# A minibinder against 7-carboxy-7-deazaguanine synthase

The target is a bacterial 7-carboxy-7-deazaguanine synthase, an enzyme of queuosine biosynthesis. The site spans helices near its C-terminus and neighbouring strands and loops. The binder has 64 residues in three helices. All structures and binding outcomes here are computed predictions, not laboratory measurements.

Target sequence: MLKVVEIFYSIQGEGTQVGVPSIFIRLHGCNLSCSFCDEELHKGAYEELSFEAVLERIQTYLSMNVIITGGEPTLYDLRDFIAFLQGHGYFVAVETNGFRFSHIANANWITYSPKEWNHIAQEGFHEVKFVVGKNAPLEKILEFKSDKPIFIQPQNESDKPNFENVAFCVEFVKKYPRFILSVQLHKFLGVE

Starting binder: MDFADFLKDPANRERYERLFQELEEIIAALAKGSPEEREEAKAQLRRNVRQFSQFYQEWLRAQQ

Each candidate is built on the current lead, initially the starting binder, and compared with it. Residues are the binder's unless labelled as the target's.

## The helices facing target Phe188 and Leu189

When p.Glu24Pro + p.Leu30Lys + p.Leu45Phe is applied, contact with the target should weaken sharply. In the lead, Glu24 forms a salt bridge with target Lys174, Leu30 rests on target Phe163 and Phe188, and Leu45 meets target Leu185 and Phe188. The candidate cannot be placed reliably. A proline within a helix, a charge against aromatic rings or added bulk could each be responsible.

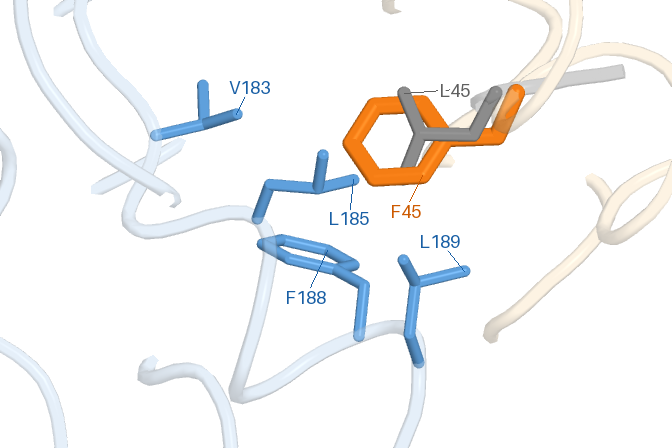
p.Leu45Phe beside target Leu185, Phe188 and Leu189, with the old side chain gray, the new one orange and target residues blue. The close-ups each come from a single predicted structure, whose polar contacts are dashed; the text counts only contacts that most of the models share.

Predicted binding after p.Met1Asn + p.Leu45Met + p.Trp59His is far worse than the lead's, with no trustworthy pose. Met1 only grazes the target, so the likelier costs are disturbing Leu45 or shrinking the ring that covers target Pro149.

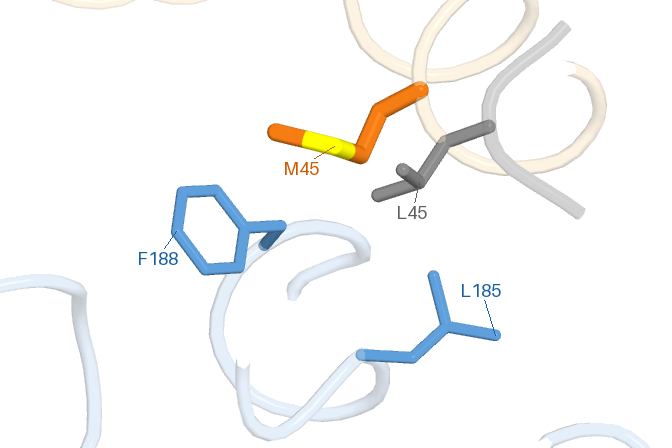
p.Leu45Met beside target Leu185 and Phe188.

Applied to this binder, p.Asp2Glu + p.Lys42Trp + p.Arg46Ile is predicted to be highly detrimental. Lys42 and Arg46 both lie against target Leu189, and their less flexible replacements may fit poorly. Without a dependable pose, the cause remains open.

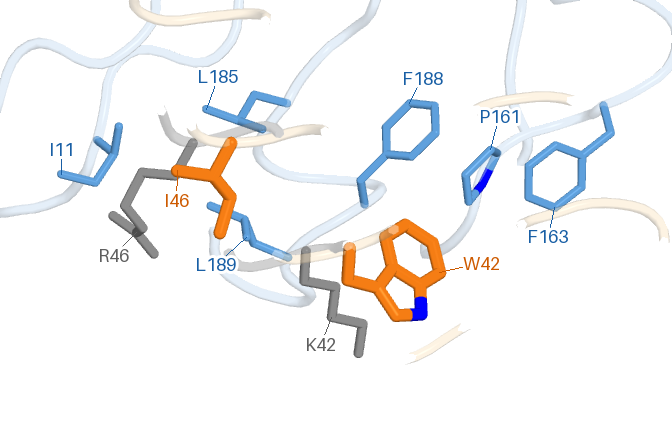
p.Lys42Trp + p.Arg46Ile near target Ile11, Leu185, Phe188 and Leu189.

## Around target Ile180, Lys174 and Thr16

In the presence of p.Phe3Tyr + p.Tyr56Thr, modelled binding appears enhanced, and this candidate becomes the current lead. Tyr3 keeps the contacts with target Arg178 and Ile180. Tyr56 reached target Thr16, Phe151 and Ile180, whereas the smaller Thr56 sits on target Pro149. Nearby, Gln57 gains target Thr16 and Trp59 gains target Lys148, while Leu60 loses target Trp109. Helix 3 may be settling differently, though neither substitution is tested alone.

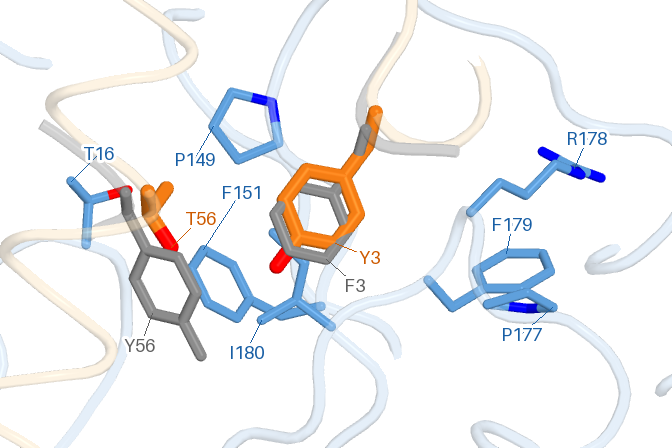
p.Phe3Tyr + p.Tyr56Thr with target Thr16, Pro149, Phe151, Arg178 and Ile180.

Relative to the current lead, p.Phe20Ile + p.Arg46Lys is likely detrimental to binding. Phe20 spans target Val170, Val173 and Lys174, but Ile20 reaches only the lysine. Position 46 makes glancing contact either way. Leu23 gains target Leu181, which apparently does not compensate.

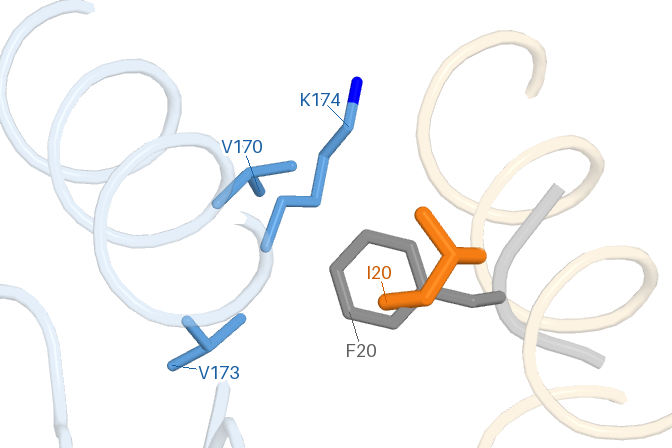
p.Phe20Ile against target Val170, Val173 and Lys174.

When p.Leu7Gln + p.Arg50Tyr + p.Gln57Arg is applied, predicted binding stays about the same, so the lead is kept. Gln7 and Arg57 gain hydrogen bonds to the backbone of target Pro177 and Thr16, respectively. Tyr50 gives up Arg50's backbone bond to target Val18 and its contact with target Gly19. Gains and losses may cancel.

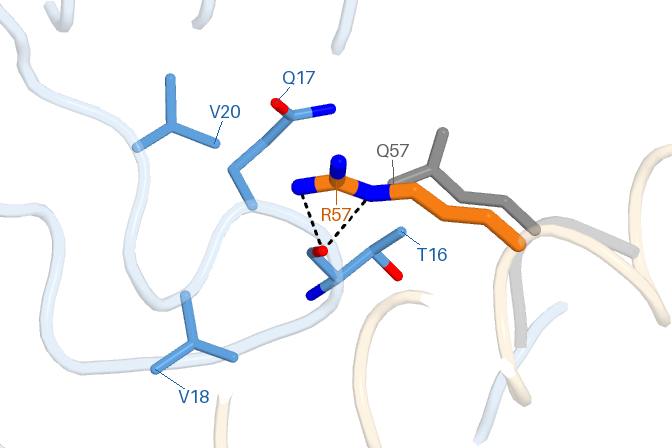
p.Gln57Arg near target Thr16, Gln17, Val18 and Val20.

## Helix 2 and the aromatic contacts

Binding after p.Tyr3Glu + p.Ala31Arg is predicted to be much worse than the lead's, and no reliable pose emerges. Glutamate removes the ring lying on target Arg178 and Ile180, while arginine puts a long, positive side chain beside target Phe163. Either could be costly.

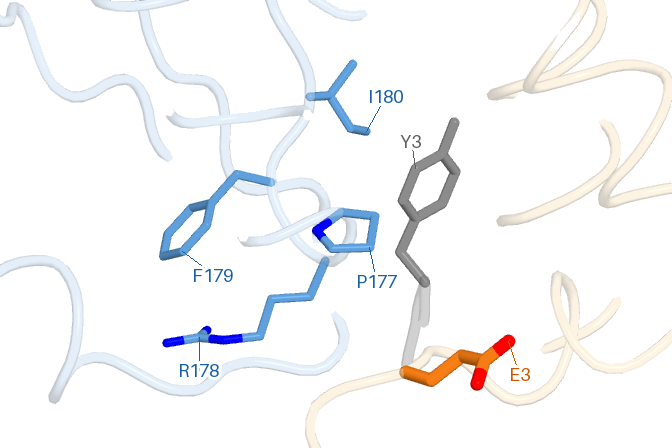
p.Tyr3Glu, laid onto the earlier design's pose, near target Pro177, Arg178, Phe179 and Ile180.

Applied to the lead, p.Ala4Ser + p.Leu30Phe + p.Arg50Trp is predicted to be neutral and is not retained. Ser4 still touches target Arg178, and Phe30 covers target Phe163 and Phe188 as leucine did. Trp50 loses the backbone hydrogen bond, suggesting that this bond is dispensable.

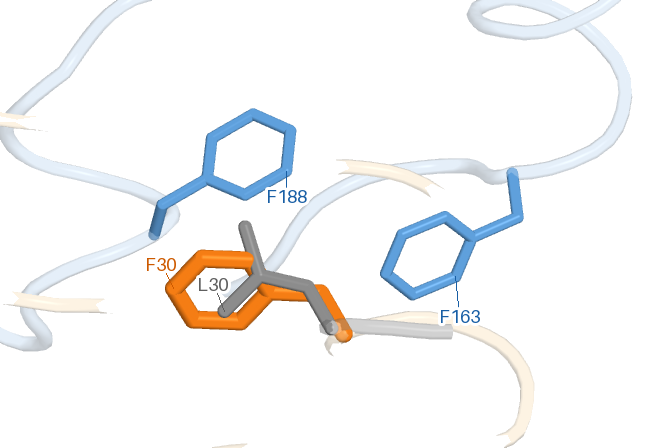
p.Leu30Phe against target Phe163 and Phe188.

In the presence of p.Leu23Met + p.Glu24Lys + p.Lys42Glu, modelled binding appears greatly diminished. Met23 makes firmer contact with target Leu181, and Glu42 still meets target Leu189. Lys24, however, trades the salt bridge with target Lys174 for a like-charge pairing. That repulsion is the clearest explanation, although reversing the charge at position 42 may contribute.

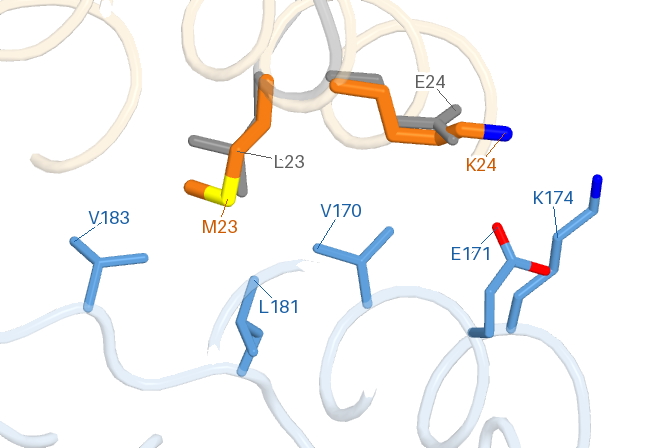
p.Glu24Lys + p.Leu23Met near target Val170, Glu171, Lys174 and Leu181.

The combination p.Glu24Ile + p.Leu45Met + p.Arg50Tyr is likely detrimental to binding relative to the lead. Ile24 keeps target Val170 but cannot pair with target Lys174. Met45 retains leucine's partners, and Tyr50 merely brushes target Val18. Since Tyr50 also occurs in a neutral candidate, suspicion falls on the lost salt bridge or the fit of methionine.

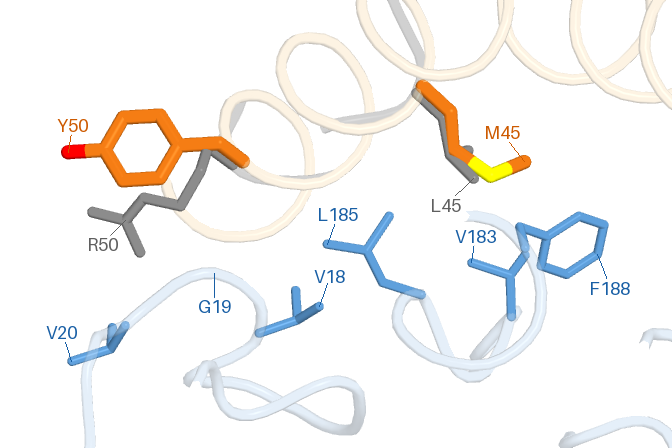
p.Leu45Met + p.Arg50Tyr near target Val18, Gly19, Leu185 and Phe188.

## Along helix 3

When p.Ala31Glu + p.Arg46Phe + p.Val49Phe is applied, contact with the target should strengthen, and all three substitutions enter the lead. Phe46 settles on target Gly19, where Arg46 only skimmed nearby hydrophobic residues. Phe49 adds target Leu181 and Val183 to valine's partners, target Val18 and Leu185. The rings plausibly fill this nonpolar surface better. Glu31 touches target Phe163 as alanine did, and its share is unknown.

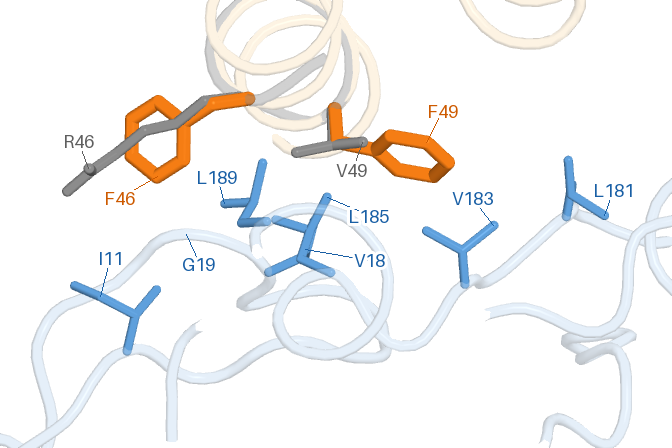
p.Val49Phe + p.Arg46Phe among target Val18, Gly19, Leu181, Val183 and Leu185.

Predicted binding after p.Trp59Tyr + p.Leu60Ile + p.Gln63Asn is better than the lead's, so these substitutions are carried forward. Tyr59 keeps target Pro149, gives up target Lys148 and hydrogen-bonds to the backbone of target Asp147, as Asn63 does in place of Gln63. Ile60 extends from target Pro149 to target Thr16 and Trp109. Thr56 also gains target Thr16, while Gln57 loses it and Phe49 loses target Leu181 and Leu185. A closer fit at the helix end may outweigh those losses.

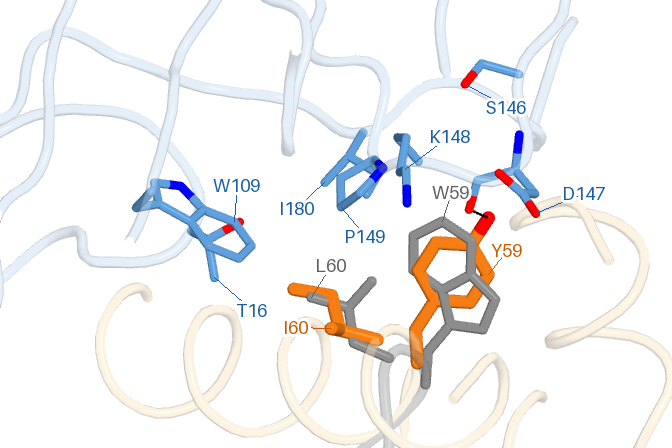
p.Trp59Tyr + p.Leu60Ile near target Thr16, Trp109, Asp147 and Pro149.

Applied to this lead, p.Leu7Glu + p.Lys42Arg + p.Ile60Leu is predicted to be detrimental. Glu7 and Ala4 gain target Pro177, Phe49 regains target Leu181, and Arg42 bonds to the backbone of target Phe188. Leu60, however, loses target Thr16. This hints that isoleucine's shape suits the spot, but the contacts do not fully explain the decline.

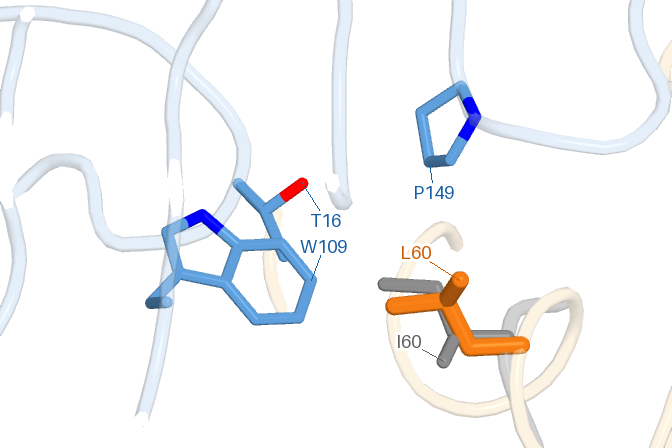
p.Ile60Leu beside target Thr16, Trp109 and Pro149.

## Helix 1 and its neighbours

In the presence of p.Tyr3Phe + p.Ala4Leu + p.Thr56Ile, modelled binding appears unaffected, and the lead stays. Phe3 matches tyrosine's contacts, Leu4 adds target Pro177, and Ile56 adds target Phe151 and Ile180. The extra packing brings no evident benefit.

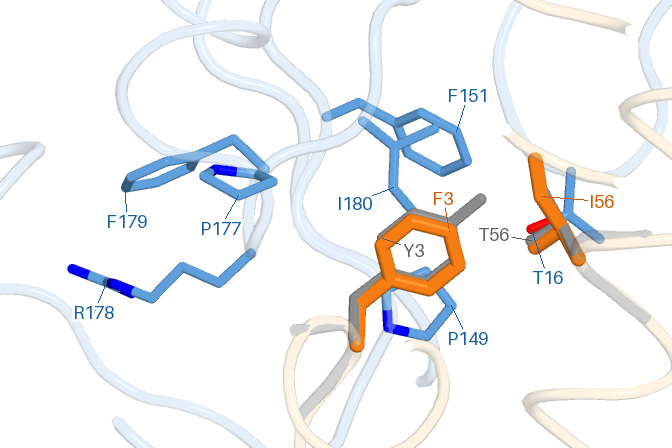
p.Thr56Ile + p.Tyr3Phe near target Pro149, Phe151, Arg178 and Ile180.

Relative to the lead, p.Tyr3Phe + p.Ala4Glu + p.Phe20Met is likely neutral for binding and is not adopted. Phe3 again keeps its partners, and Glu4 touches target Pro177 and Arg178. Met20 only loosely contacts target Val170, Val173 and Lys174, so position 20 may not strictly need a ring.

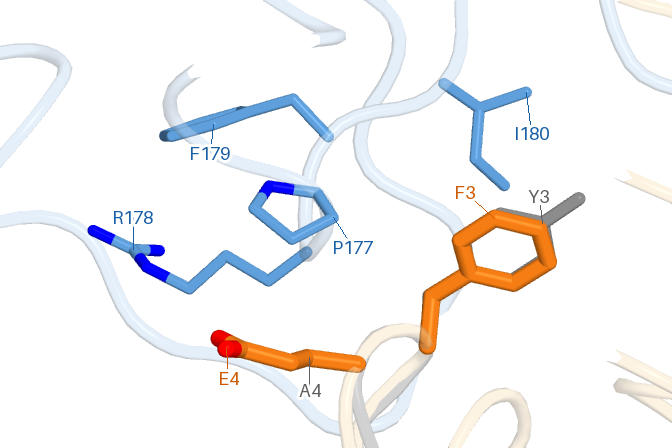
p.Tyr3Phe + p.Ala4Glu beside target Pro177, Arg178 and Ile180.

## The whole interface

The best design carries p.Phe3Tyr + p.Ala31Glu + p.Arg46Phe + p.Val49Phe + p.Tyr56Thr + p.Trp59Tyr + p.Leu60Ile + p.Gln63Asn. It is predicted to bind far better than the starting binder, with a confidently modelled interface.

Final binder: MDYADFLKDPANRERYERLFQELEEIIAALEKGSPEEREEAKAQLFRNFRQFSQFTQEYIRANQ

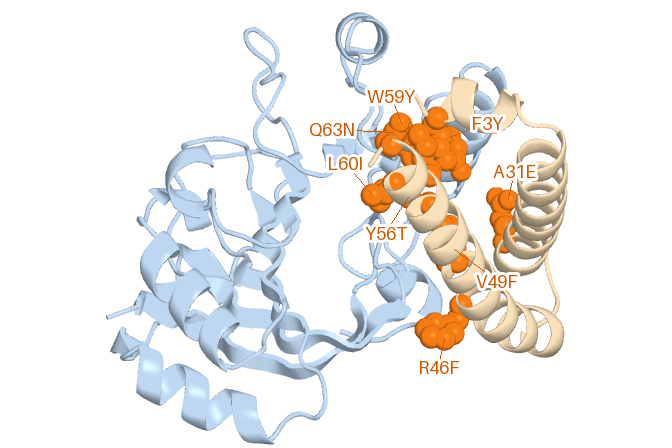
The final complex, with the target pale blue, the binder pale orange and side chains that differ from the start as orange spheres.

Because substitutions come in groups, individual preferences are inferences. On helix 1, the predictions favor an aromatic ring at position 3 against target Arg178 and Ile180, while position 4 is permissive. On helix 2, they favor Glu24 opposite target Lys174, a side chain at 20 that reaches target Val170 and Val173, and hydrophobic residues at 27 and 30 over target Phe163.

On helix 3, they favor keeping Lys42 and Leu45 by target Leu189 and Phe188, and placing phenylalanines at 46 and 49 over target Val18, Gly19 and Val183. Threonine or isoleucine suits position 56, and Ile60 fits among target Thr16, Trp109 and Pro149. Ser53, Tyr59 and Asn63 supply hydrogen bonds to the target backbone, whereas the bond from Arg50 seems optional.

The predictions argue against removing or reversing the charge at 24, replacing Lys42 or Leu45, and introducing Glu3, Ile20, Lys30 or Arg31. Added contacts alone do not guarantee better predicted binding.